# Reading an antibody interface on a dioxygenase LigA domain

The target is an Acidobacteriota protein containing an extradiol ring-cleavage dioxygenase LigAB LigA subunit domain; the sequence here may be just one domain of it. The site combines its N-terminal segment with neighboring helices and loops, a mixture of aromatic and charged surface.

Target sequence: MAYRDFETFLRNLSKHPDFRAAFKKNKAKVMKEAGLSATEQALVLSGDKAGIRKYMGEKYAAAQEIQID

Starting antibody Fv: VH: EVQLVQSGGGLVKPGGSLRLSCAASGIIFLVHPFSWVRQAPGKGLEWVSVIDYDRNAYYADSVKGRFTISRDNSKNTLYLQMNSLRAEDTAVYYCARNRFINHIFVGFDYWGQGTLVTVSS VL: DIQMTQSPSSLSASVGDRVTITCRASQSISSYLNWYQQKPGKAPKLLIYAASRLHSGVPSRFSGSGSETEFTLTISSLHPDDFATYYCQQNDIDTPITFGQGTKVEIK

Computed backbone of the complex, before any changes:
Amino acid sequence: MAYRDFETFLRNLSKHPDFRAAFKKNKAKVMKEAGLSATEQALVLSGDKAGIRKYMGEKYAAAQEIQID
Amino acid sequence: EVQLVQSGGGLVKPGGSLRLSCAASGIIFLVHPFSWVRQAPGKGLEWVSVIDYDRNAYYADSVKGRFTISRDNSKNTLYLQMNSLRAEDTAVYYCARNRFINHIFVGFDYWGQGTLVTVSS
Amino acid sequence: DIQMTQSPSSLSASVGDRVTITCRASQSISSYLNWYQQKPGKAPKLLIYAASRLHSGVPSRFSGSGSETEFTLTISSLHPDDFATYYCQQNDIDTPITFGQGTKVEIK
Repeated sequence: MAYRDFETFLRNLSKHPDFRAAFKKNKAKVMKEAGLSATEQALVLSGDKAGIRKYMGEKYAAAQEIQID
Repeated sequence: EVQLVQSGGGLVKPGGSLRLSCAASGIIFLVHPFSWVRQAPGKGLEWVSVIDYDRNAYYADSVKGRFTISRDNSKNTLYLQMNSLRAEDTAVYYCARNRFINHIFVGFDYWGQGTLVTVSS
Repeated sequence: DIQMTQSPSSLSASVGDRVTITCRASQSISSYLNWYQQKPGKAPKLLIYAASRLHSGVPSRFSGSGSETEFTLTISSLHPDDFATYYCQQNDIDTPITFGQGTKVEIK
């Protein structure tokens, strides 16, 4: 309710075609409006799955399920 | 030029039902949570409900089981279905965007114009 | 639930006065507190978020301070446009959103 984490954003990209379509249409705007930090935005854009896993710590499985272009 | 334009509302008898709508423009609707906040005449603000993209919804105890928040991301529209209405539900109802910065909720930065709901015999 | 108590419930002030409104939480909410201004017949406007951060477009005469359980909104020099009702609002992670009962600032 009062907090939305990076894992939730990655899960929405992984699970929901309309979310992915909006992201692909305007990646920067979607990430900014979803409240991601600059570091998180750079990780998503780079497609660095290992970097995302390190940033997420023990949540690497969720990061592997997303399609990051 | 973000706009939240509300519709619905009116006079209804106790036990009745009413559906409120809130249409958004100027934002990427589907990435944001949205809330309903109400204000009884002459009283303060009361949060009612919130819905996120994944349609996870949360409710204030005073409305649980009677109100249903929903969204249609294809129409950029938020809804509140109000059933089993009581006199104490009489209020102006606002829709509002939940703003997030670095994952923290930082307040309601855009509001609809408000819609009066009156529940009276 | 976290109860938010504002004081005073109302106050009278003149243009140019320094105005301070307090908001107390029934348990610690860190700095997860926002302030709103509302004029009759209008939706609220966000003024301050995260206890002390000024929302975009809000005049610098508004400021917020405090943490944990006690918070203040200050208007350094009251303008005619500032006569309104002010609400605090908490958003601690683990509890439902709640508002204070409001403080009405009236012309003296």

HC and LC mark the binder's heavy and light chains, each numbered sequentially rather than by an antibody scheme. Binding has not been measured: every structure and outcome here is a computed prediction.

At the start, CDR-H1 lies against target Phe19 and Glu33, CDR-H2 reaches target Arg4 and Asp18, and CDR-H3 pairs with the target's N-terminal backbone. Each mutant is made from the best design so far and compared with it.

## Mutant 1

What happens on changing HC Pro33 to Trp?

Result: The mutant ranks lower. The CDR-H1 proline rests against target Arg4, whereas the tryptophan version has no reliable binding pose. A large indole may crowd this spot, or the loop may need proline's rigidity.

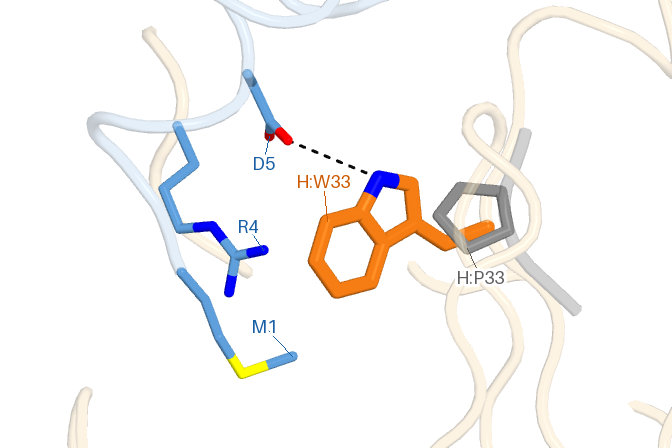
HC Pro33 to Trp near target Met1, Arg4 and Asp5, with the old side chain gray, the new one orange and target residues blue. The close-ups each come from a single predicted structure, whose polar contacts are dashed; the description keeps to bonds found in a majority of the models.

## Mutant 2

How do three small polar replacements fare together: HC His32 to Ser, HC Asp54 to Ser and HC His103 to Asn?

Result: This is expected to be a weaker binder. Originally, HC His32 hydrogen-bonds to target Glu33 and HC His103 to target Glu40, while HC Asp54 has no consistent partner. The mutant's placement is uncertain. Shorter side chains may fall short of the glutamates, but no single edit can be blamed.

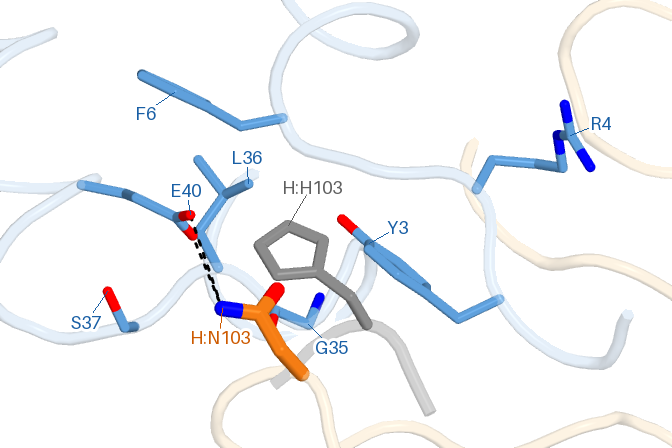
HC His103 to Asn near target Arg4, Phe6, Gly35 and Glu40.

## Mutant 3

What about HC Asp54 to Asn, HC His103 to Ile and LC Ile97 to Phe?

Result: The combination ranks far lower. Isoleucine cannot make the side-chain hydrogen bonds of HC His103, and phenylalanine adds bulk where LC Ile97 meets target Met1. Either could matter, though no dependable pose emerges to check.

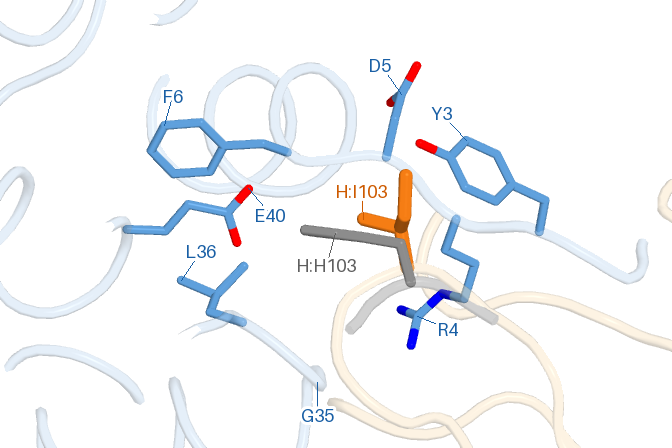
HC His103 to Ile, overlaid on the earlier design's pose, near target Arg4, Phe6 and Glu40.

## Mutant 4

Where do HC His32 to Lys, HC His103 to Leu and LC Asn91 to Trp take the design?

Result: A much weaker binder is expected. Lysine could in principle pair with target Glu33, but leucine offers target Glu40 no hydrogen bond, and tryptophan is large for a position that only grazes target Ala2. The model cannot place this mutant with confidence, so the cause stays open.

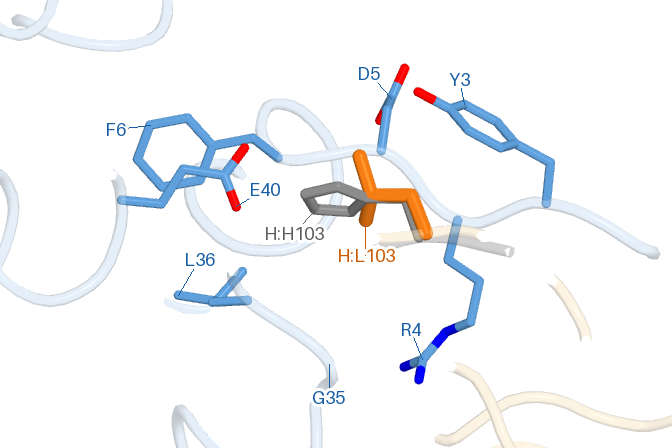
HC His103 to Leu, superimposed on the earlier design's pose, near target Phe6, Leu36 and Glu40.

## Mutant 5

Suppose we change HC Leu30 to Phe, HC Val31 to Thr and HC Phe105 to Tyr. What follows?

Result: The design ranks far lower. HC Leu30 and Val31 both lean on target Phe19, while HC Phe105 lies against target Ala2. After the edits, the pose is unresolved. Extra bulk and new hydroxyls may suit these nonpolar contacts poorly, although their effects cannot be separated.

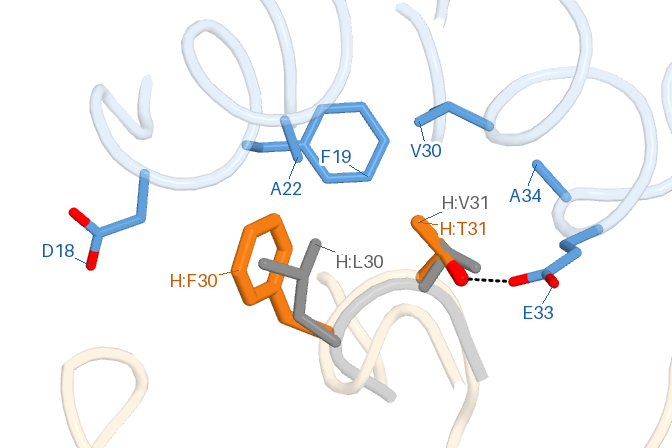
HC Val31 to Thr and HC Leu30 to Phe near target Phe19, Ala22 and Glu33.

## Mutant 6

What does HC Val31 to Leu do alone?

Result: It ranks lower. Valine fits against target Phe19 and Glu33, and its backbone hydrogen-bonds to target Arg4. Leucine yields no trustworthy arrangement. Since both are hydrophobic, size or branching is the likely issue.

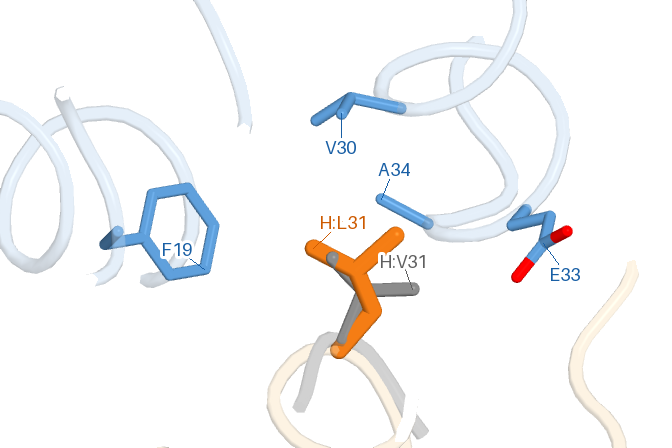
HC Val31 to Leu near target Phe19, Val30, Glu33 and Ala34.

## Mutant 7

In CDR-H3, what is the effect of HC Asn102 to Phe?

Result: The mutant is expected to be a weaker binder. The asparagine makes a backbone-to-backbone hydrogen bond with target Gly35, which phenylalanine could also make, so that contact does not explain the loss. The new pose is uncertain; perhaps the loop's preferred shape changes.

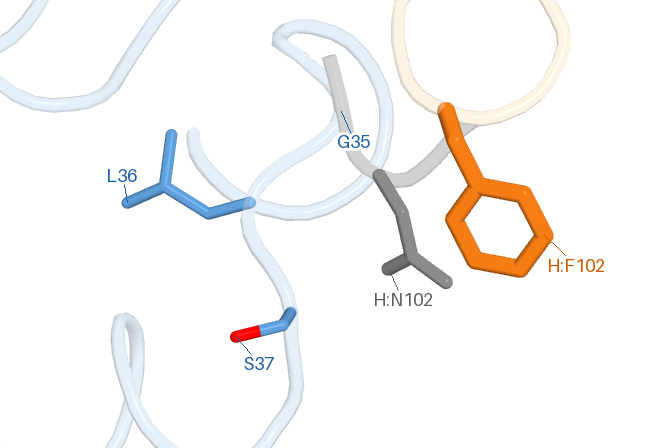
HC Asn102 to Phe near target Gly35, Leu36 and Ser37.

## Mutant 8

How does one polar ring compare with another in HC His103 to Tyr?

Result: The two rank about the same. Tyrosine keeps the hydrogen bond to target Glu40 and much of the packing, including target Asp5 and Phe6, but gives up histidine's bonds to the target backbone.

Elsewhere, HC Val31 reaches target Ala34 and HC Asp54 bonds to target His16, while HC Asp52 loses its salt bridge to target Arg4 and HC Asn102 its bond to target Gly35. Gains and losses may cancel. The starting design remains the best design so far.

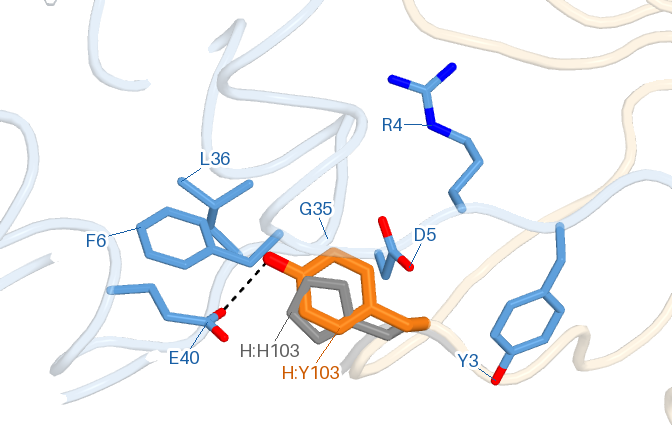
HC His103 to Tyr near target Asp5, Phe6, Gly35 and Glu40.

## Mutant 9

What comes of removing a charge from CDR-H2 with HC Asp52 to Asn?

Result: The mutant ranks higher and becomes the best design so far. Aspartate forms a salt bridge with target Arg4; asparagine instead hydrogen-bonds to the backbone of target Met1 and Tyr3 and nestles against Ala2 and Tyr3. An amide can donate hydrogen bonds as well as accept them, which plausibly suits exposed backbone.

The neighbors adjust too. Target Arg4 gains a bond from HC His32 and contact with HC Tyr53 but loses its bond to HC Val31, and HC Tyr53 lets go of target His16 and Asp18.

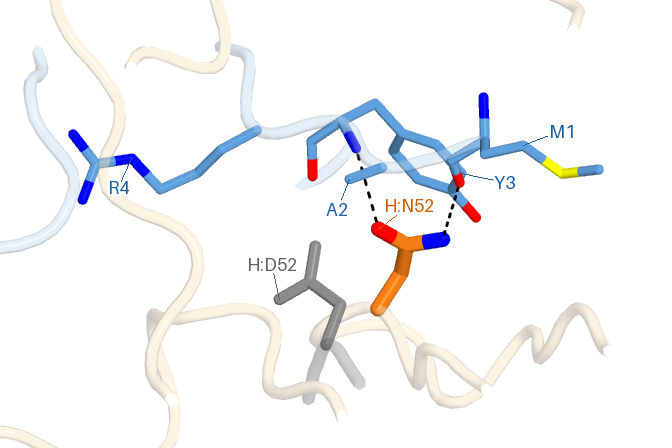
HC Asp52 to Asn near target Met1, Ala2, Tyr3 and Arg4.

## Mutant 10

With HC Asn52 carried forward, how do HC Arg55 to Trp, LC Thr95 to Leu and LC Pro96 to Tyr fare?

Result: This is expected to be a much weaker binder. HC Arg55 hydrogen-bonds to target His16 and pairs with the negative charge of Asp18, while tryptophan finds no lasting contact. LC Leu95 picks up target Tyr3, but LC Tyr96 loses proline's contact with target Met1, and HC Asn52 loses its bond there too. The lost polar contacts probably outweigh the added packing, though no edit is isolated.

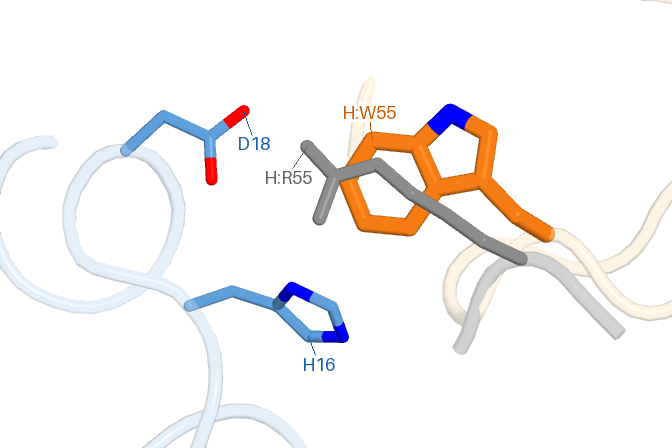
HC Arg55 to Trp near target His16 and Asp18.

## Mutant 11

What would you expect from HC His32 to Phe?

Result: It ranks far lower. The histidine now hydrogen-bonds to target Arg4 and Glu33. Phenylalanine keeps a flat ring but lacks the nitrogens, and the complex has no convincing pose. This suggests that the position needs hydrogen bonding beyond simple ring packing.

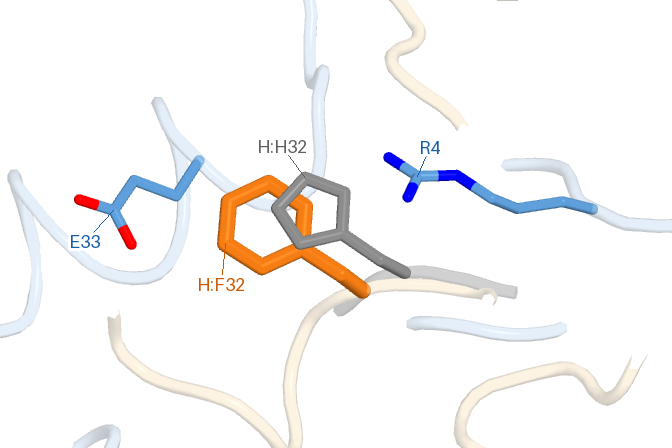
HC His32 to Phe near target Arg4 and Glu33.

## Mutant 12

How does the design respond to HC His32 to Ser, HC Arg55 to Ser and HC Phe100 to Tyr?

Result: The prediction is a much weaker binder. The serines replace side chains that engage target Arg4, Glu33, His16 and Asp18, and tyrosine adds a hydroxyl to a ring lying along target Ala2, Tyr3 and Arg4. Lost polar reach is a reasonable guess, but the edits are mixed and the new contacts cannot be read reliably.

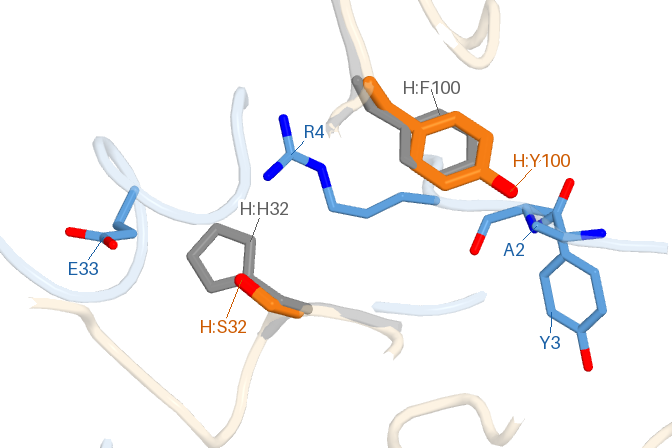
HC Phe100 to Tyr and HC His32 to Ser, overlaid on the earlier design's pose, near target Ala2, Tyr3, Arg4 and Glu33.

## Mutant 13

What does reversing a charge do in HC Asp54 to Arg?

Result: The mutant ranks far lower. In the best design so far, this aspartate hydrogen-bonds to target Tyr3, touches Thr8 and forms a salt bridge with Arg11. With arginine, the model settles on no clear pose. Repulsion from target Arg11 could contribute, as could the longer side chain.

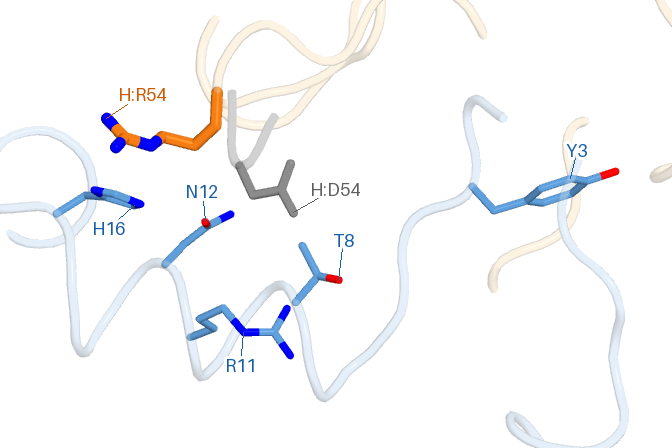
HC Asp54 to Arg near target Tyr3, Thr8 and Arg11.

## Mutant 14

What if we combine HC Asn56 to Phe, HC Tyr58 to Met and HC Phe100 to Tyr?

Result: Together they are expected to give a much weaker binder. All three positions face the target's N-terminal segment: HC Asn56 bonds to its Tyr3, HC Tyr58 covers its Met1, and HC Phe100 lies along its Ala2 through Arg4. The edits may disturb that fit, but with the pose in doubt, none can be singled out.

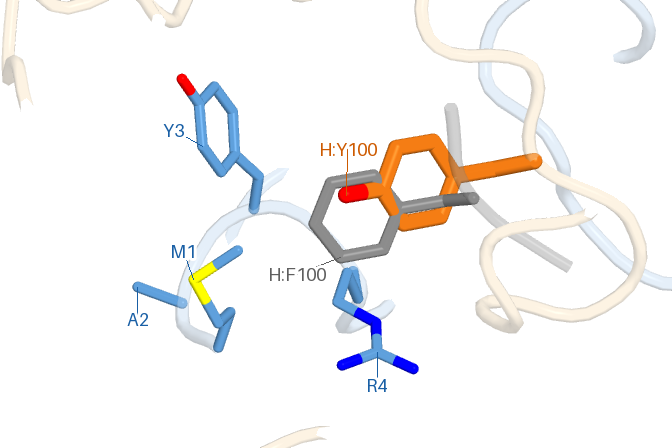
HC Phe100 to Tyr near target Met1, Ala2, Tyr3 and Arg4.

## Mutant 15

How does a larger ring behave in HC Tyr53 to Trp?

Result: It ranks far higher, giving a new best design so far. Tyrosine sits against target Arg4, Thr8, Phe9, Asn12 and Phe19 and hydrogen-bonds to the backbone of Asp5 and Phe9. Tryptophan gives up those bonds and target Asn12, keeps the other packing, and adds target Tyr3 and Ala34.

The broad indole probably fills this partly aromatic hollow more completely. The gain comes even though HC Asp54 loses its salt bridge to target Arg11.

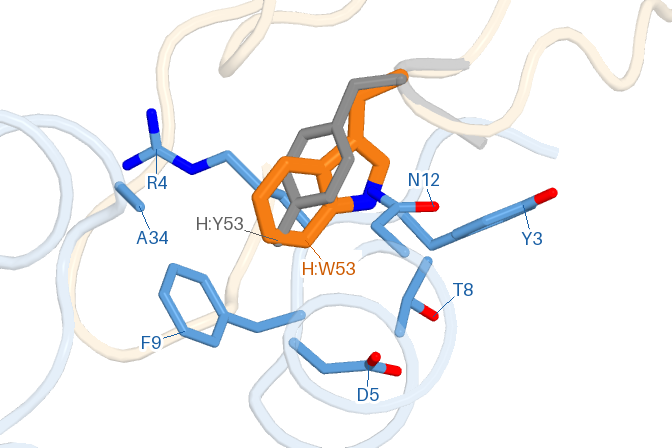
HC Tyr53 to Trp near target Tyr3, Arg4, Thr8, Phe9 and Ala34.

## Mutant 16

With HC Asn52 and Trp53 in place, what does HC Asp54 to Gln bring?

Result: A much weaker binder is expected. Aspartate still hydrogen-bonds to target Tyr3 and touches Tyr3 and Thr8, whereas the glutamine mutant cannot be positioned reliably. The salt bridge to target Arg11 is already absent, so its loss cannot be the reason. Aspartate's short reach, its charge or its influence on the loop may be what counts.

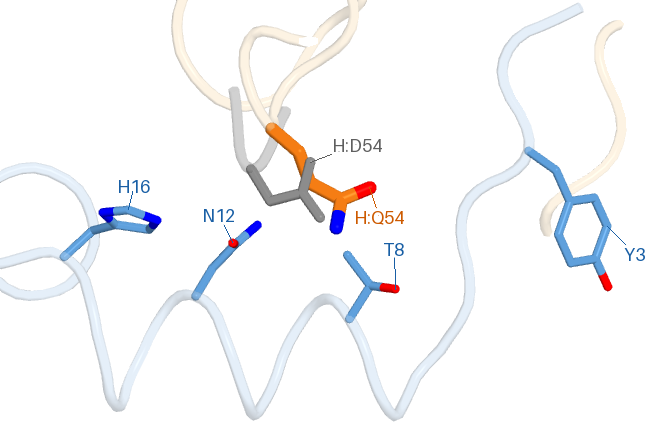
HC Asp54 to Gln near target Tyr3, Thr8, Asn12 and His16.

## Mutant 17

What is the joint effect of HC Leu30 to Ile, HC Tyr58 to Ile and HC His103 to Tyr?

Result: The mutant is expected to be a stronger binder, and all three edits are kept. HC Ile30 retains target Phe19 and Ala22 and adds Asp18, while HC Ile58 still meets target Met1. HC Tyr103 preserves the hydrogen bond to target Glu40, adds packing against Phe6 and Gly35, and bonds to the backbone of target Gly35 in place of Arg4.

HC Trp53 also gains a hydrogen bond to target Thr8, as HC Asp54 leaves that residue and HC Val50 leaves target Met1. No edit earns the credit alone: HC His103 to Tyr by itself makes little difference in the starting design.

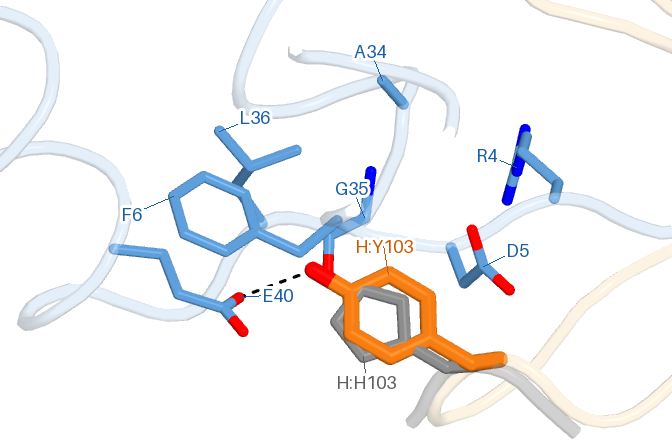
HC His103 to Tyr near target Arg4, Asp5, Phe6, Gly35 and Glu40.

## What does this target want from a binder?

Mutant 17 is the best design overall and ranks far higher than the start, with a confidently predicted interface. It carries five HC edits: Leu30 to Ile, Asp52 to Asn, Tyr53 to Trp, Tyr58 to Ile and His103 to Tyr.

Final design: VH: EVQLVQSGGGLVKPGGSLRLSCAASGIIFIVHPFSWVRQAPGKGLEWVSVINWDRNAIYADSVKGRFTISRDNSKNTLYLQMNSLRAEDTAVYYCARNRFINYIFVGFDYWGQGTLVTVSS VL: DIQMTQSPSSLSASVGDRVTITCRASQSISSYLNWYQQKPGKAPKLLIYAASRLHSGVPSRFSGSGSETEFTLTISSLHPDDFATYYCQQNDIDTPITFGQGTKVEIK

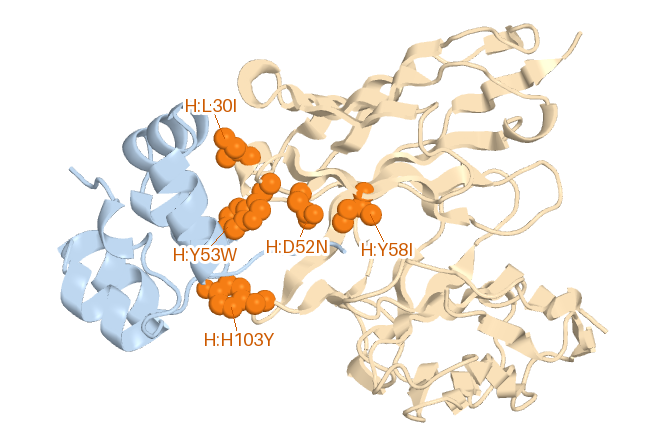
The whole final complex, with the target pale blue, the binder pale orange and side chains that differ from the start as orange spheres.

The clearest preferences lie in CDR-H2. The predictions favor a neutral amide at HC 52 for the target's N-terminal backbone, a large aromatic at HC 53 against target Phe9 and Phe19, and aspartate at HC 54 beside target Tyr3. HC Arg55, Asn56 and Phe100 also look worth keeping, though they are changed only in combinations.

Around this core, the predictions favor compact aliphatic residues at HC 30 and 31, histidine at HC 32 between target Arg4 and Glu33, and a hydrogen-bonding ring, histidine or tyrosine, at HC 103 for target Glu40. The light chain contributes little beyond a backbone bond from LC Ile93 to target Met1.

They disfavor added bulk at HC 31, 33 and 102, a nonpolar ring at HC 32, and longer side chains at HC 54. Nor do they reward every salt bridge: both single edits that rank higher give one up while fitting against more of the target's N-terminal segment.